# Editing a nanobody against Bacillus subtilis frataxin

The target is the intracellular iron chaperone frataxin from Bacillus subtilis: MDVFSEYLAGIADPFHRERTEEVLTWIKNKYPNLHTEIKWNQPMFTDHGTFIIGFSVSKKHLAVAPEKVTIAHVEDDIVKAGYDYTEQLIRIPWNGPVDYTLLEKMIEFNILDKADCSTFWRK

The starting nanobody, numbered sequentially along its chain, is: QLQLVESGGGLVQAGGSMRLSCAASGFTEGNVVGWHRQAPGKQRELVAKIYREVTNYDDSVKGRFTISRDNTKNTVYLQMNSLKVEDTAVYYCAANESSVNTRYRYWGQGTQVTVSS

Predicted starting complex, target first:
């Protein structure tokens, strides 16, 4: 049983649950050195105690939180993927594809950029 | 313990080029590897770092320096072009390992780069 199992069981819509599990599992497998945890009732990945990427579920989308700096860095890629976004969140519609190349870019940017970060958030 | 050995330093004229090498006893895909430098009387500063295929550079070297890695040789390179006198320093290779709440860093012994006017 992993740390995400209870969180996933709490997602009522089975399609949303399956999609969310697919994304979280893909990240775990591709980046095995990241730590997995639940904070503020949201699944997230950290590295040496710093936040890398987090997720939340809503009625219309899977929300992705990679921090503001990272959204700015990948803004052109978000637009190319066709996703709605704010300064803090990217919205992946349930009825569209997941852009895993965008996820890779955000995660790897954060791992590298935050390699020397000593706080949970960027300051 | 991860062991790192730098090579490739020396004397070069301003405007010239030089490539530094950092040979390791073994890199993993999880290592972040970087080049740092320390000029006399100054603090050691980050120059460039790499994770897998992603790179990051200090503003003072962007467009002039390129970091790369060859996983088949356990080696990370720093290609330095358009060298300036202010690039003169001892250059150090560093590699990180991460755990859940701790980061370990390993350093080489350094290689001198001297840029003459």
């Amino acid at each position: 049983m992993d740390v995400f199992s209870e969180y996933l069981a709490g997602i009522a819509d089975p399609f949303h649950r399956e999609r969310t599990e697919e994304v979280l599992t893909w990240i775990k497998n591709k980046y095995p050195n990241l730590h997995t945890e639940i904070k503020w009732n949201q699944p997230m990945f950290t590295d040496h105690g710093t936040f890398i990427i987090g997720f939340s579920v809503s009625k219309k989308h899977l929300a992705v939180a990679p921090e503001k700096v990272t959204i700015a860095h990948v803004e052109d890629d978000i637009v190319k993927a066709g996703y709605d976004y704010t300064e803090q969140l990217i919205r992946i519609p349930w009825n569209g594809p997941v852009d895993y190349t965008l996820l890779e870019k955000m995660i790897e940017f954060n791992i590298l950029d935050k390699a020397d970060c000593s706080t949970f958030w960027r300051k | 313990q991860l062991q790192l050995v730098e090579s490739g330093g020396g004397l070069v004229q301003a405007g010239g080029s030089m490539r530094l090498s950092c040979a390791a006893s073994g890199f993993t895909e999880g290592n972040v590897v970087g080049w740092h430098r320390q000029a006399p009387g100054k603090q050691r500063e980050l120059v460039a770092k790499i994770y897998r295929e992603v790179t990051n550079y200090d503003d003072s070297v962007k467009g002039r320096f390129t970091i790369s890695r060859d996983n088949t040789k356990n080696t990370v390179y720093l290609q330095m072009n358009s060298l300036k006198v202010e690039d003169t320093a001892v250059y150090y290779c560093a590699a990180n390992e991460s755990s859940v709440n701790t980061r370990y860093r390993y350093w080489g012994q350094g290689t001198q780069v001297t840029v003459s006017s």

All structures and binding effects described here are computed, not measured.

1. The first mutant carries Y51->I in the binder's CDR2, where the tyrosine lies against E108, I111 and L112 on a target helix. Y51->I is predicted to weaken binding greatly. The nanobody can no longer be placed reliably on the target, perhaps because a short, branched side chain cannot cover the surface that a ring does. The starting design remains the parent sequence, on which the next edits are made.

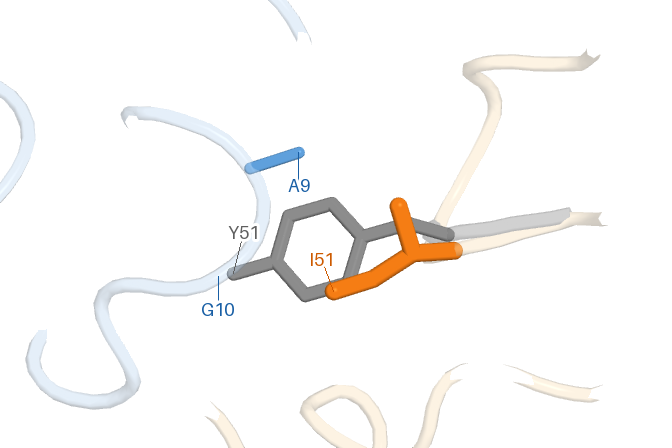
Y51->I near target A9 and G10, with the old binder laid onto the new pose, the old side chain gray, the new one orange and target residues blue. Each close-up shows one of several predicted models, with close polar atoms joined by dashes; the text goes by what most predictions agree on, which may be fewer bonds.

2. Next comes K49->I + Y51->N + R103->E. Near Y51, binder K49 touches target L112 and hydrogen-bonds to its backbone. In CDR3, R103 contacts target H48, bonds to the A115 backbone and forms a salt bridge with D116. The prediction, in summary, is a large setback. No dependable pose emerges. Glutamate could repel target D116, but any of the three edits may be responsible.

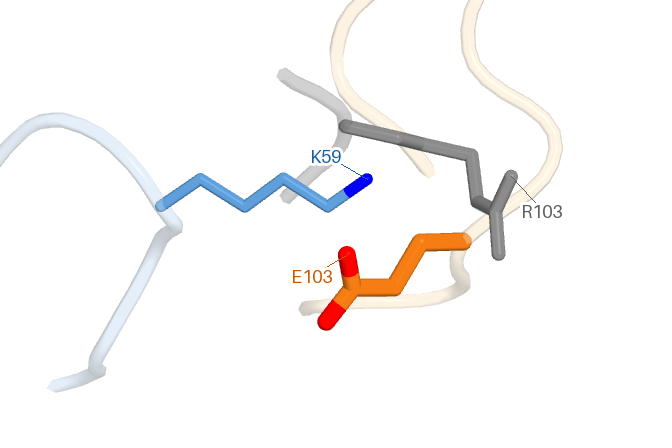
R103->E and target K59, with the old binder laid onto the new pose.

3. Y51->F + N96->D + N101->Y removes the hydroxyl from the helix-facing ring and changes two CDR3 asparagines. N96 grazes target A115 and D116, while N101 grazes target H48 and G49. The predicted effect is that binding gets much weaker. The resulting pose is too uncertain for its contacts to explain the loss, and the edits are dropped.

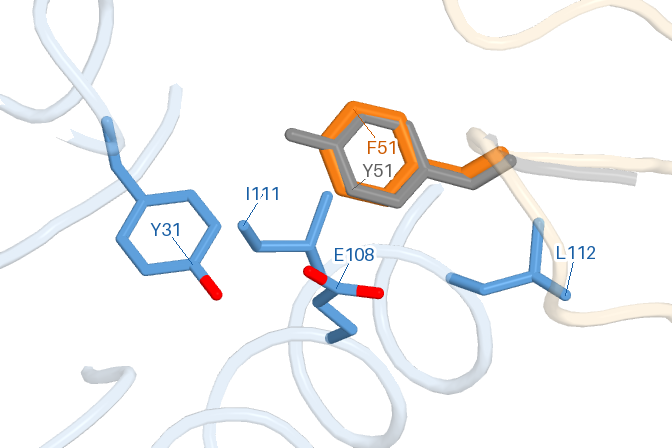
Y51->F with target Y31, E108, I111 and L112.

4. R103->K alters the binder arginine that meets target H48, A115 and D116. This variant is expected to keep about the same affinity. Lysine retains H48 and the A115 backbone bond but pairs with target D47 instead of D116, while binder V54 loses target E108 and binder V100 loses its backbone bond to target G49. Either positive side chain seems to suit this acidic neighborhood. The parent sequence stays.

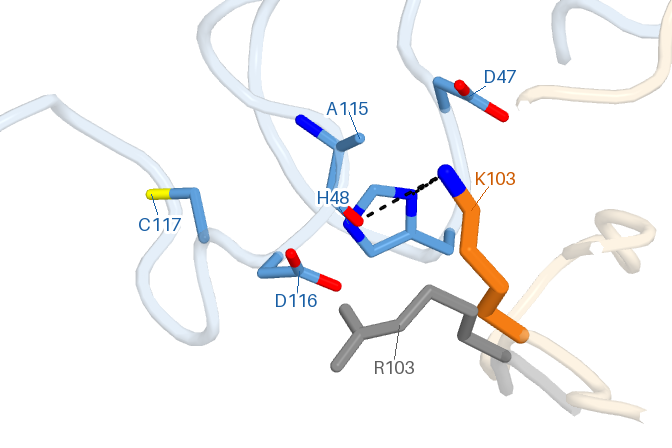
R103->K with target D47, H48, A115, D116 and C117.

5. G30->H + R103->K + Y104->T combines that lysine with edits to G30 in CDR1, which only brushes target N33, and Y104 in CDR3, which has no steady target contact. Our model suggests that the combination enhances recognition of the target. H30 rests against the target loop residues P32 and N33, K103 keeps the arginine's main interactions, and T104 makes no lasting contact. Giving position 30 a side chain plausibly adds useful surface, although that edit is not tested alone. All three enter the parent sequence.

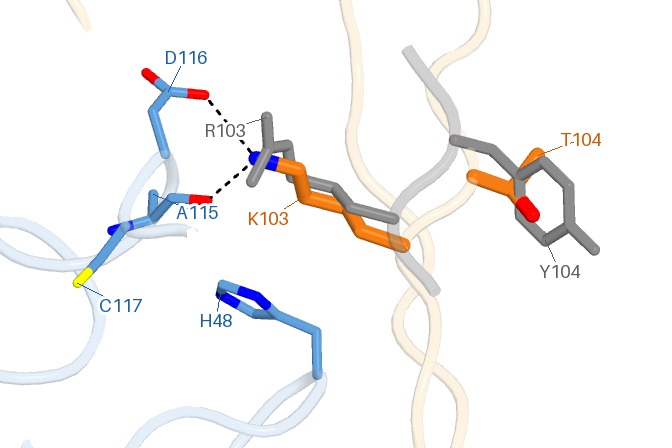
R103->K + Y104->T with target H48, A115, D116 and C117.

6. H30->Y + Y51->F + K103->R changes the binder residues facing target P32 and N33, the helix around L112, and the H48, A115 and D116 patch, respectively. The set is predicted to leave binding essentially unchanged, and is not kept. Each new side chain meets the same partners as the old one. The Y51 hydroxyl thus looks dispensable here, suggesting that the loss in mutant 3 involves its other edits or its different parent sequence.

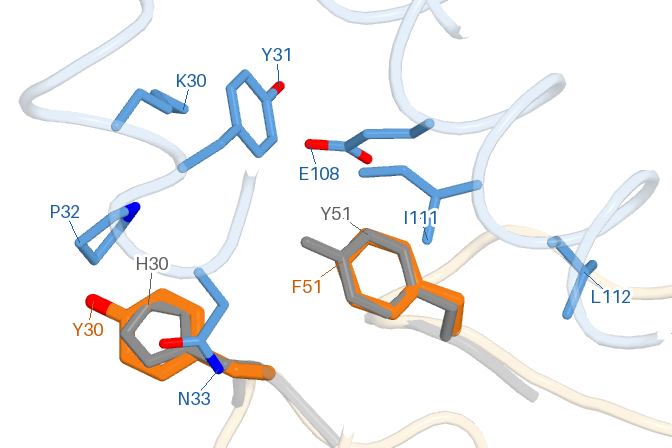
H30->Y + Y51->F with target K30, Y31, P32, N33, E108, I111 and L112.

7. Y51->L replaces the ring lying across target E108, I111 and L112 with leucine. In summary, the computed result is a large setback. As with isoleucine, no reliable binding arrangement is found. Since phenylalanine can be tolerated, this site probably needs a broad aromatic face, and hydrophobicity alone is not enough.

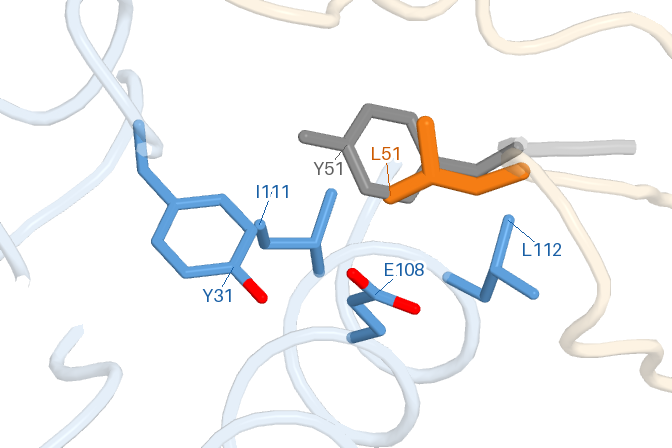
Y51->L with target Y31, E108, I111 and L112.

8. H30->L + V54->F + N101->S edits all three binder loops. H30 sits on target P32 and N33, V54 in CDR2 touches target E108 and L112, and N101 skims target H48 and G49. The expected effect is that binding gets far weaker. The complex has no trustworthy pose. A rigid ring at 54 might crowd the helix, but its effect cannot be separated from those of the other edits.

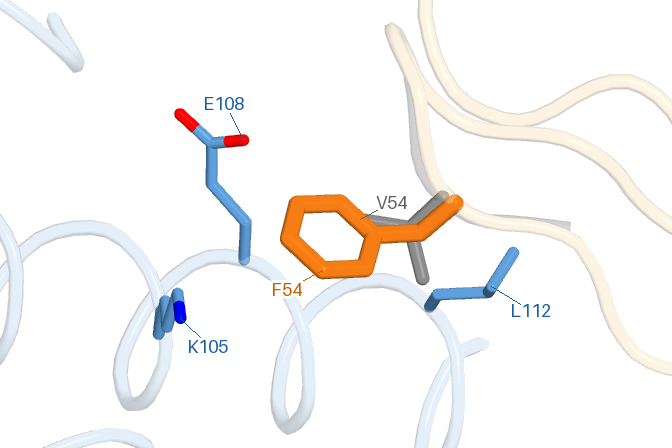
V54->F with target K105, E108 and L112.

9. N56->M changes a CDR2 asparagine whose only target contact is L112. This variant gains predicted affinity. Methionine keeps L112 and also reaches F109 and D113 on the same target helix. A longer, flexible, nonpolar side chain probably covers the phenylalanine and leucine better than a small polar amide can. M56 joins the parent sequence.

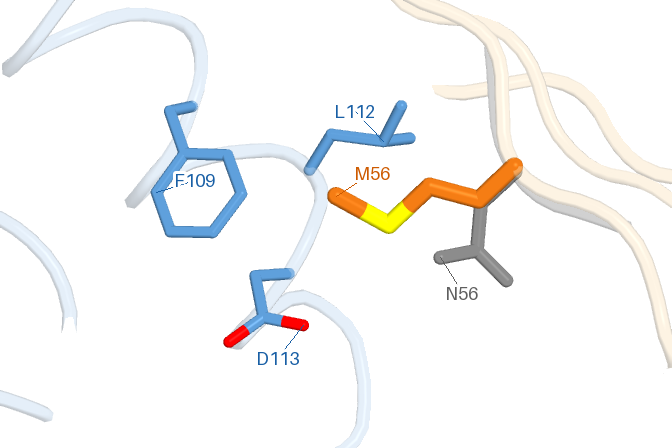
N56->M with target F109, L112 and D113.

10. V54->M lengthens the nearby binder valine, which rests on target E108 and L112. Our model suggests that the edit has little effect on recognition. Methionine adds target F109, while binder S98 and K103 settle against target H48 and A115, respectively. Extra contacts need not mean tighter binding, possibly because holding a flexible side chain still has a cost. The parent sequence keeps valine.

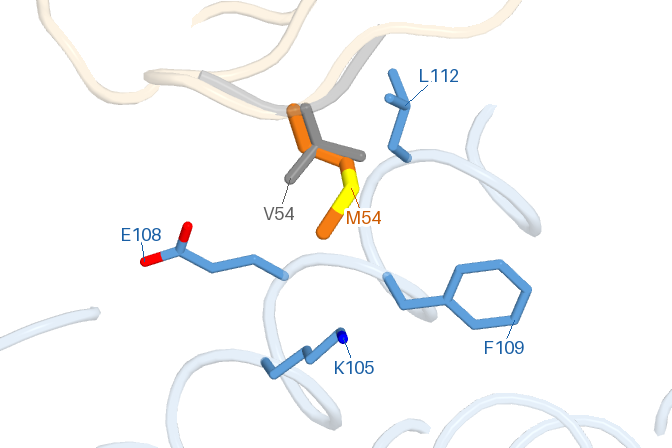
V54->M with target K105, E108, F109 and L112.

11. V54->M + N96->D repeats that edit and changes the binder asparagine at the fringe of target A115 and D116. The pair is predicted to strengthen binding. M54 lies on target F109 and L112, while D96 only grazes target A115. Binder V32 also gains contact with target L112, and binder Y51 with target Y31. Since V54->M alone is neutral, N96->D appears to matter, by itself or together with methionine, though its own contacts do not explain why. Both edits are carried forward.

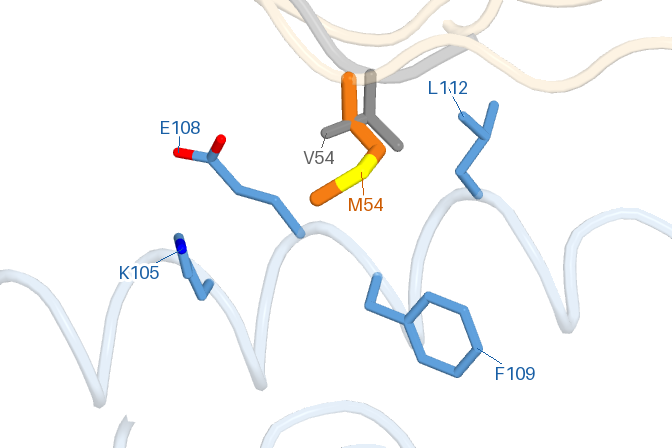
V54->M in the double mutant, with target K105, E108, F109 and L112.

12. V100->G removes the side chain of a CDR3 residue that leans on target H35 and shares a backbone hydrogen bond with target G49. The prediction, in summary, is an improvement. Glycine only skims target N33, H35 and H48. Binder S99 loses its backbone bond to target H48 and binder V32 eases off target L112, while binder R52 trades simple contact with target E108 for a salt bridge. The contacts do not clearly account for the gain, but glycine may relieve strain in the loop. G100 enters the parent sequence.

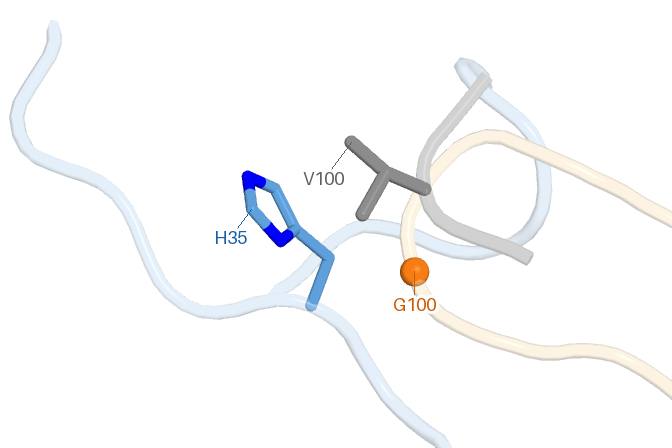
V100->G with target H35.

13. K49->V + T102->Y replaces the CDR2 lysine bonded to the backbone of target L112, along with a CDR3 threonine that brushes target H48. The likely effect, as modelled, is that binding gets much weaker. V49 still touches L112 but cannot supply the hydrogen bond, and Y102 remains marginal. Binder R52 loses its salt bridge to target E108, while binder M54 picks up target K105. The lost polar interactions are a plausible cause, although neither edit is isolated.

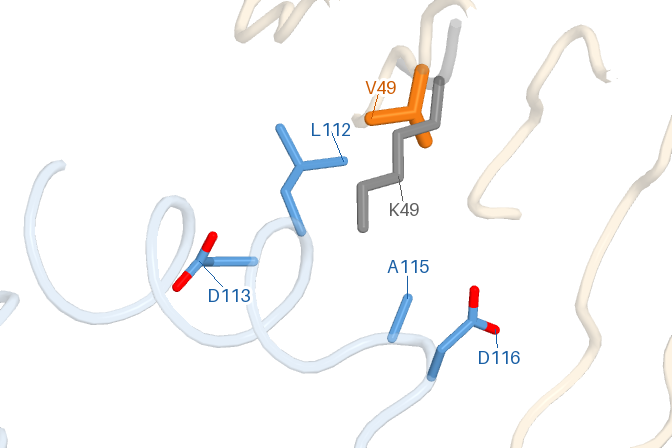
K49->V with target L112, D113, A115 and D116.

14. R52->E reverses a charge in CDR2. The arginine pairs with target E108, lies against target Y31 and bonds to the backbone of target K30, despite that lysine's like charge. This variant is predicted to lose a great deal of affinity. Glutamate gives up those interactions and sits against the negative E108. Repulsion and lost bonds probably outweigh the gains elsewhere, where binder V32 meets target L112 and binder K103 pairs with target D116.

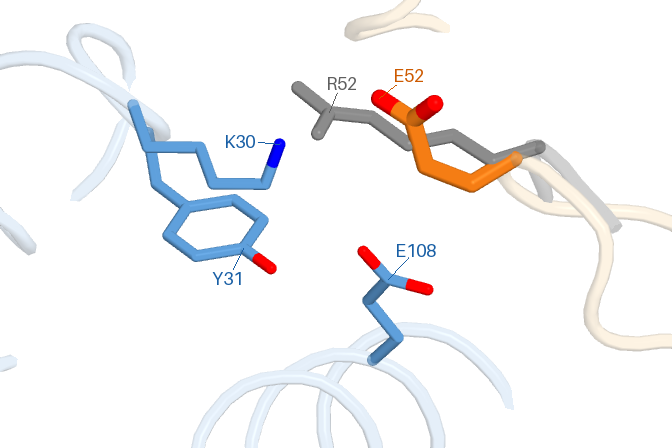
R52->E with target K30, Y31 and E108.

15. K103->L replaces a binder lysine that, in the current parent sequence, contacts target H48 and bonds to the A115 backbone. Our model suggests that the edit hinders recognition. Leucine keeps H48 but loses the hydrogen bond. Given the similar showing of arginine and lysine, this position seems to prefer a long, positively charged donor.

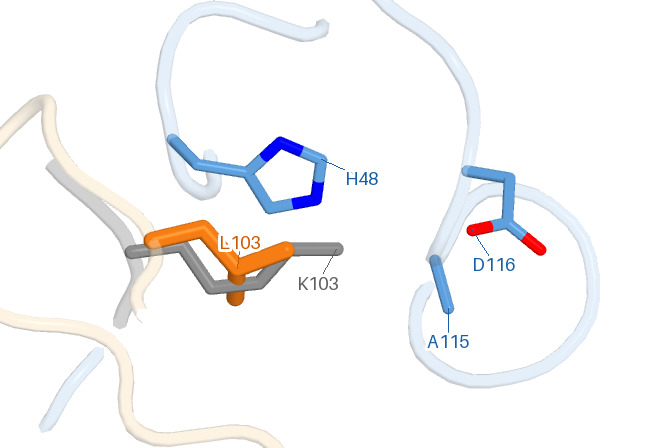
K103->L with target H48, A115 and D116.

16. V32->Y enlarges a CDR1 residue in faint contact with target I111, L112 and A115. The edit is predicted to weaken binding. Tyrosine engages all three and hydrogen-bonds to target D47. However, binder R52 loses its hold on target K30 and Y31, and binder D96 comes close to the like charge of target D116. The bulky ring may improve its own fit at the expense of the wider interface.

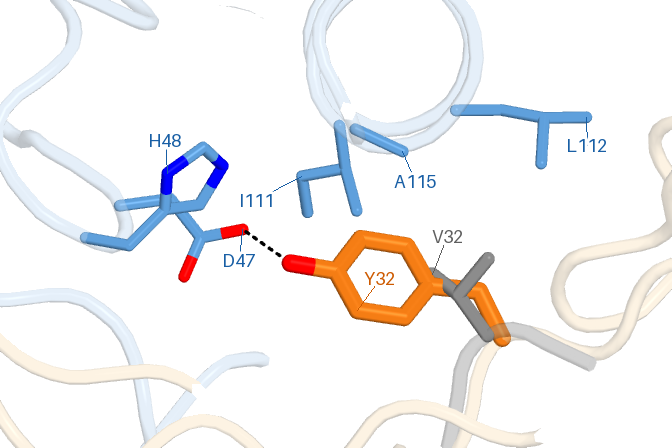
V32->Y with target D47, H48, I111, L112 and A115.

The best design overall is mutant 12, which is predicted to bind far better than the start. It carries G30->H + V54->M + N56->M + N96->D + V100->G + R103->K + Y104->T, and its interface is modelled with confidence.

Its sequence is: QLQLVESGGGLVQAGGSMRLSCAASGFTEHNVVGWHRQAPGKQRELVAKIYREMTMYDDSVKGRFTISRDNTKNTVYLQMNSLKVEDTAVYYCAADESSGNTKTRYWGQGTQVTVSS

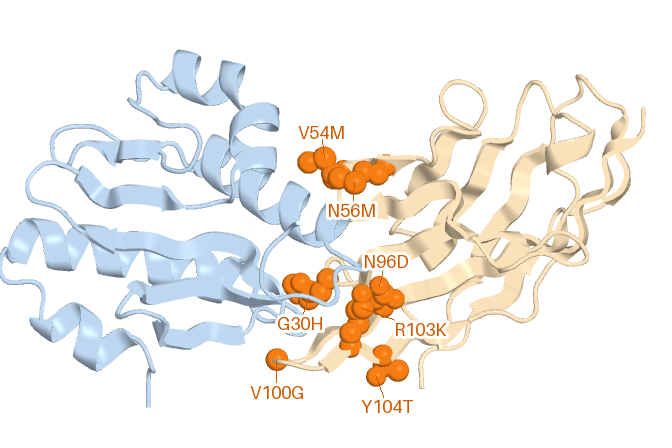
The whole final complex, with the target pale blue, the binder pale orange and side chains that differ from the start as orange spheres.

The predictions favor a binder whose CDR2 covers the target helix from E108 to D113. That means an aromatic ring at 51, lysine at 49 to bond with the L112 backbone, arginine at 52 to pair with E108, and methionine at 56 over F109 and L112. Methionine at 54 is favored in company with aspartate at 96. Around this core, histidine or tyrosine at binder position 30 fits target P32 and N33, lysine or arginine at 103 reaches the target A115 backbone, and glycine is preferred to valine at 100. Binder S98 and R105, never edited, bond with target D47 and D116, respectively, and binder N101 rests on target H35.

The predictions argue against aliphatic replacements at binder position 51, a negative charge at 52, a nonpolar side chain at 103 and a bulky ring at 32. Both mutants lacking K49 also fare poorly, though each carries other edits.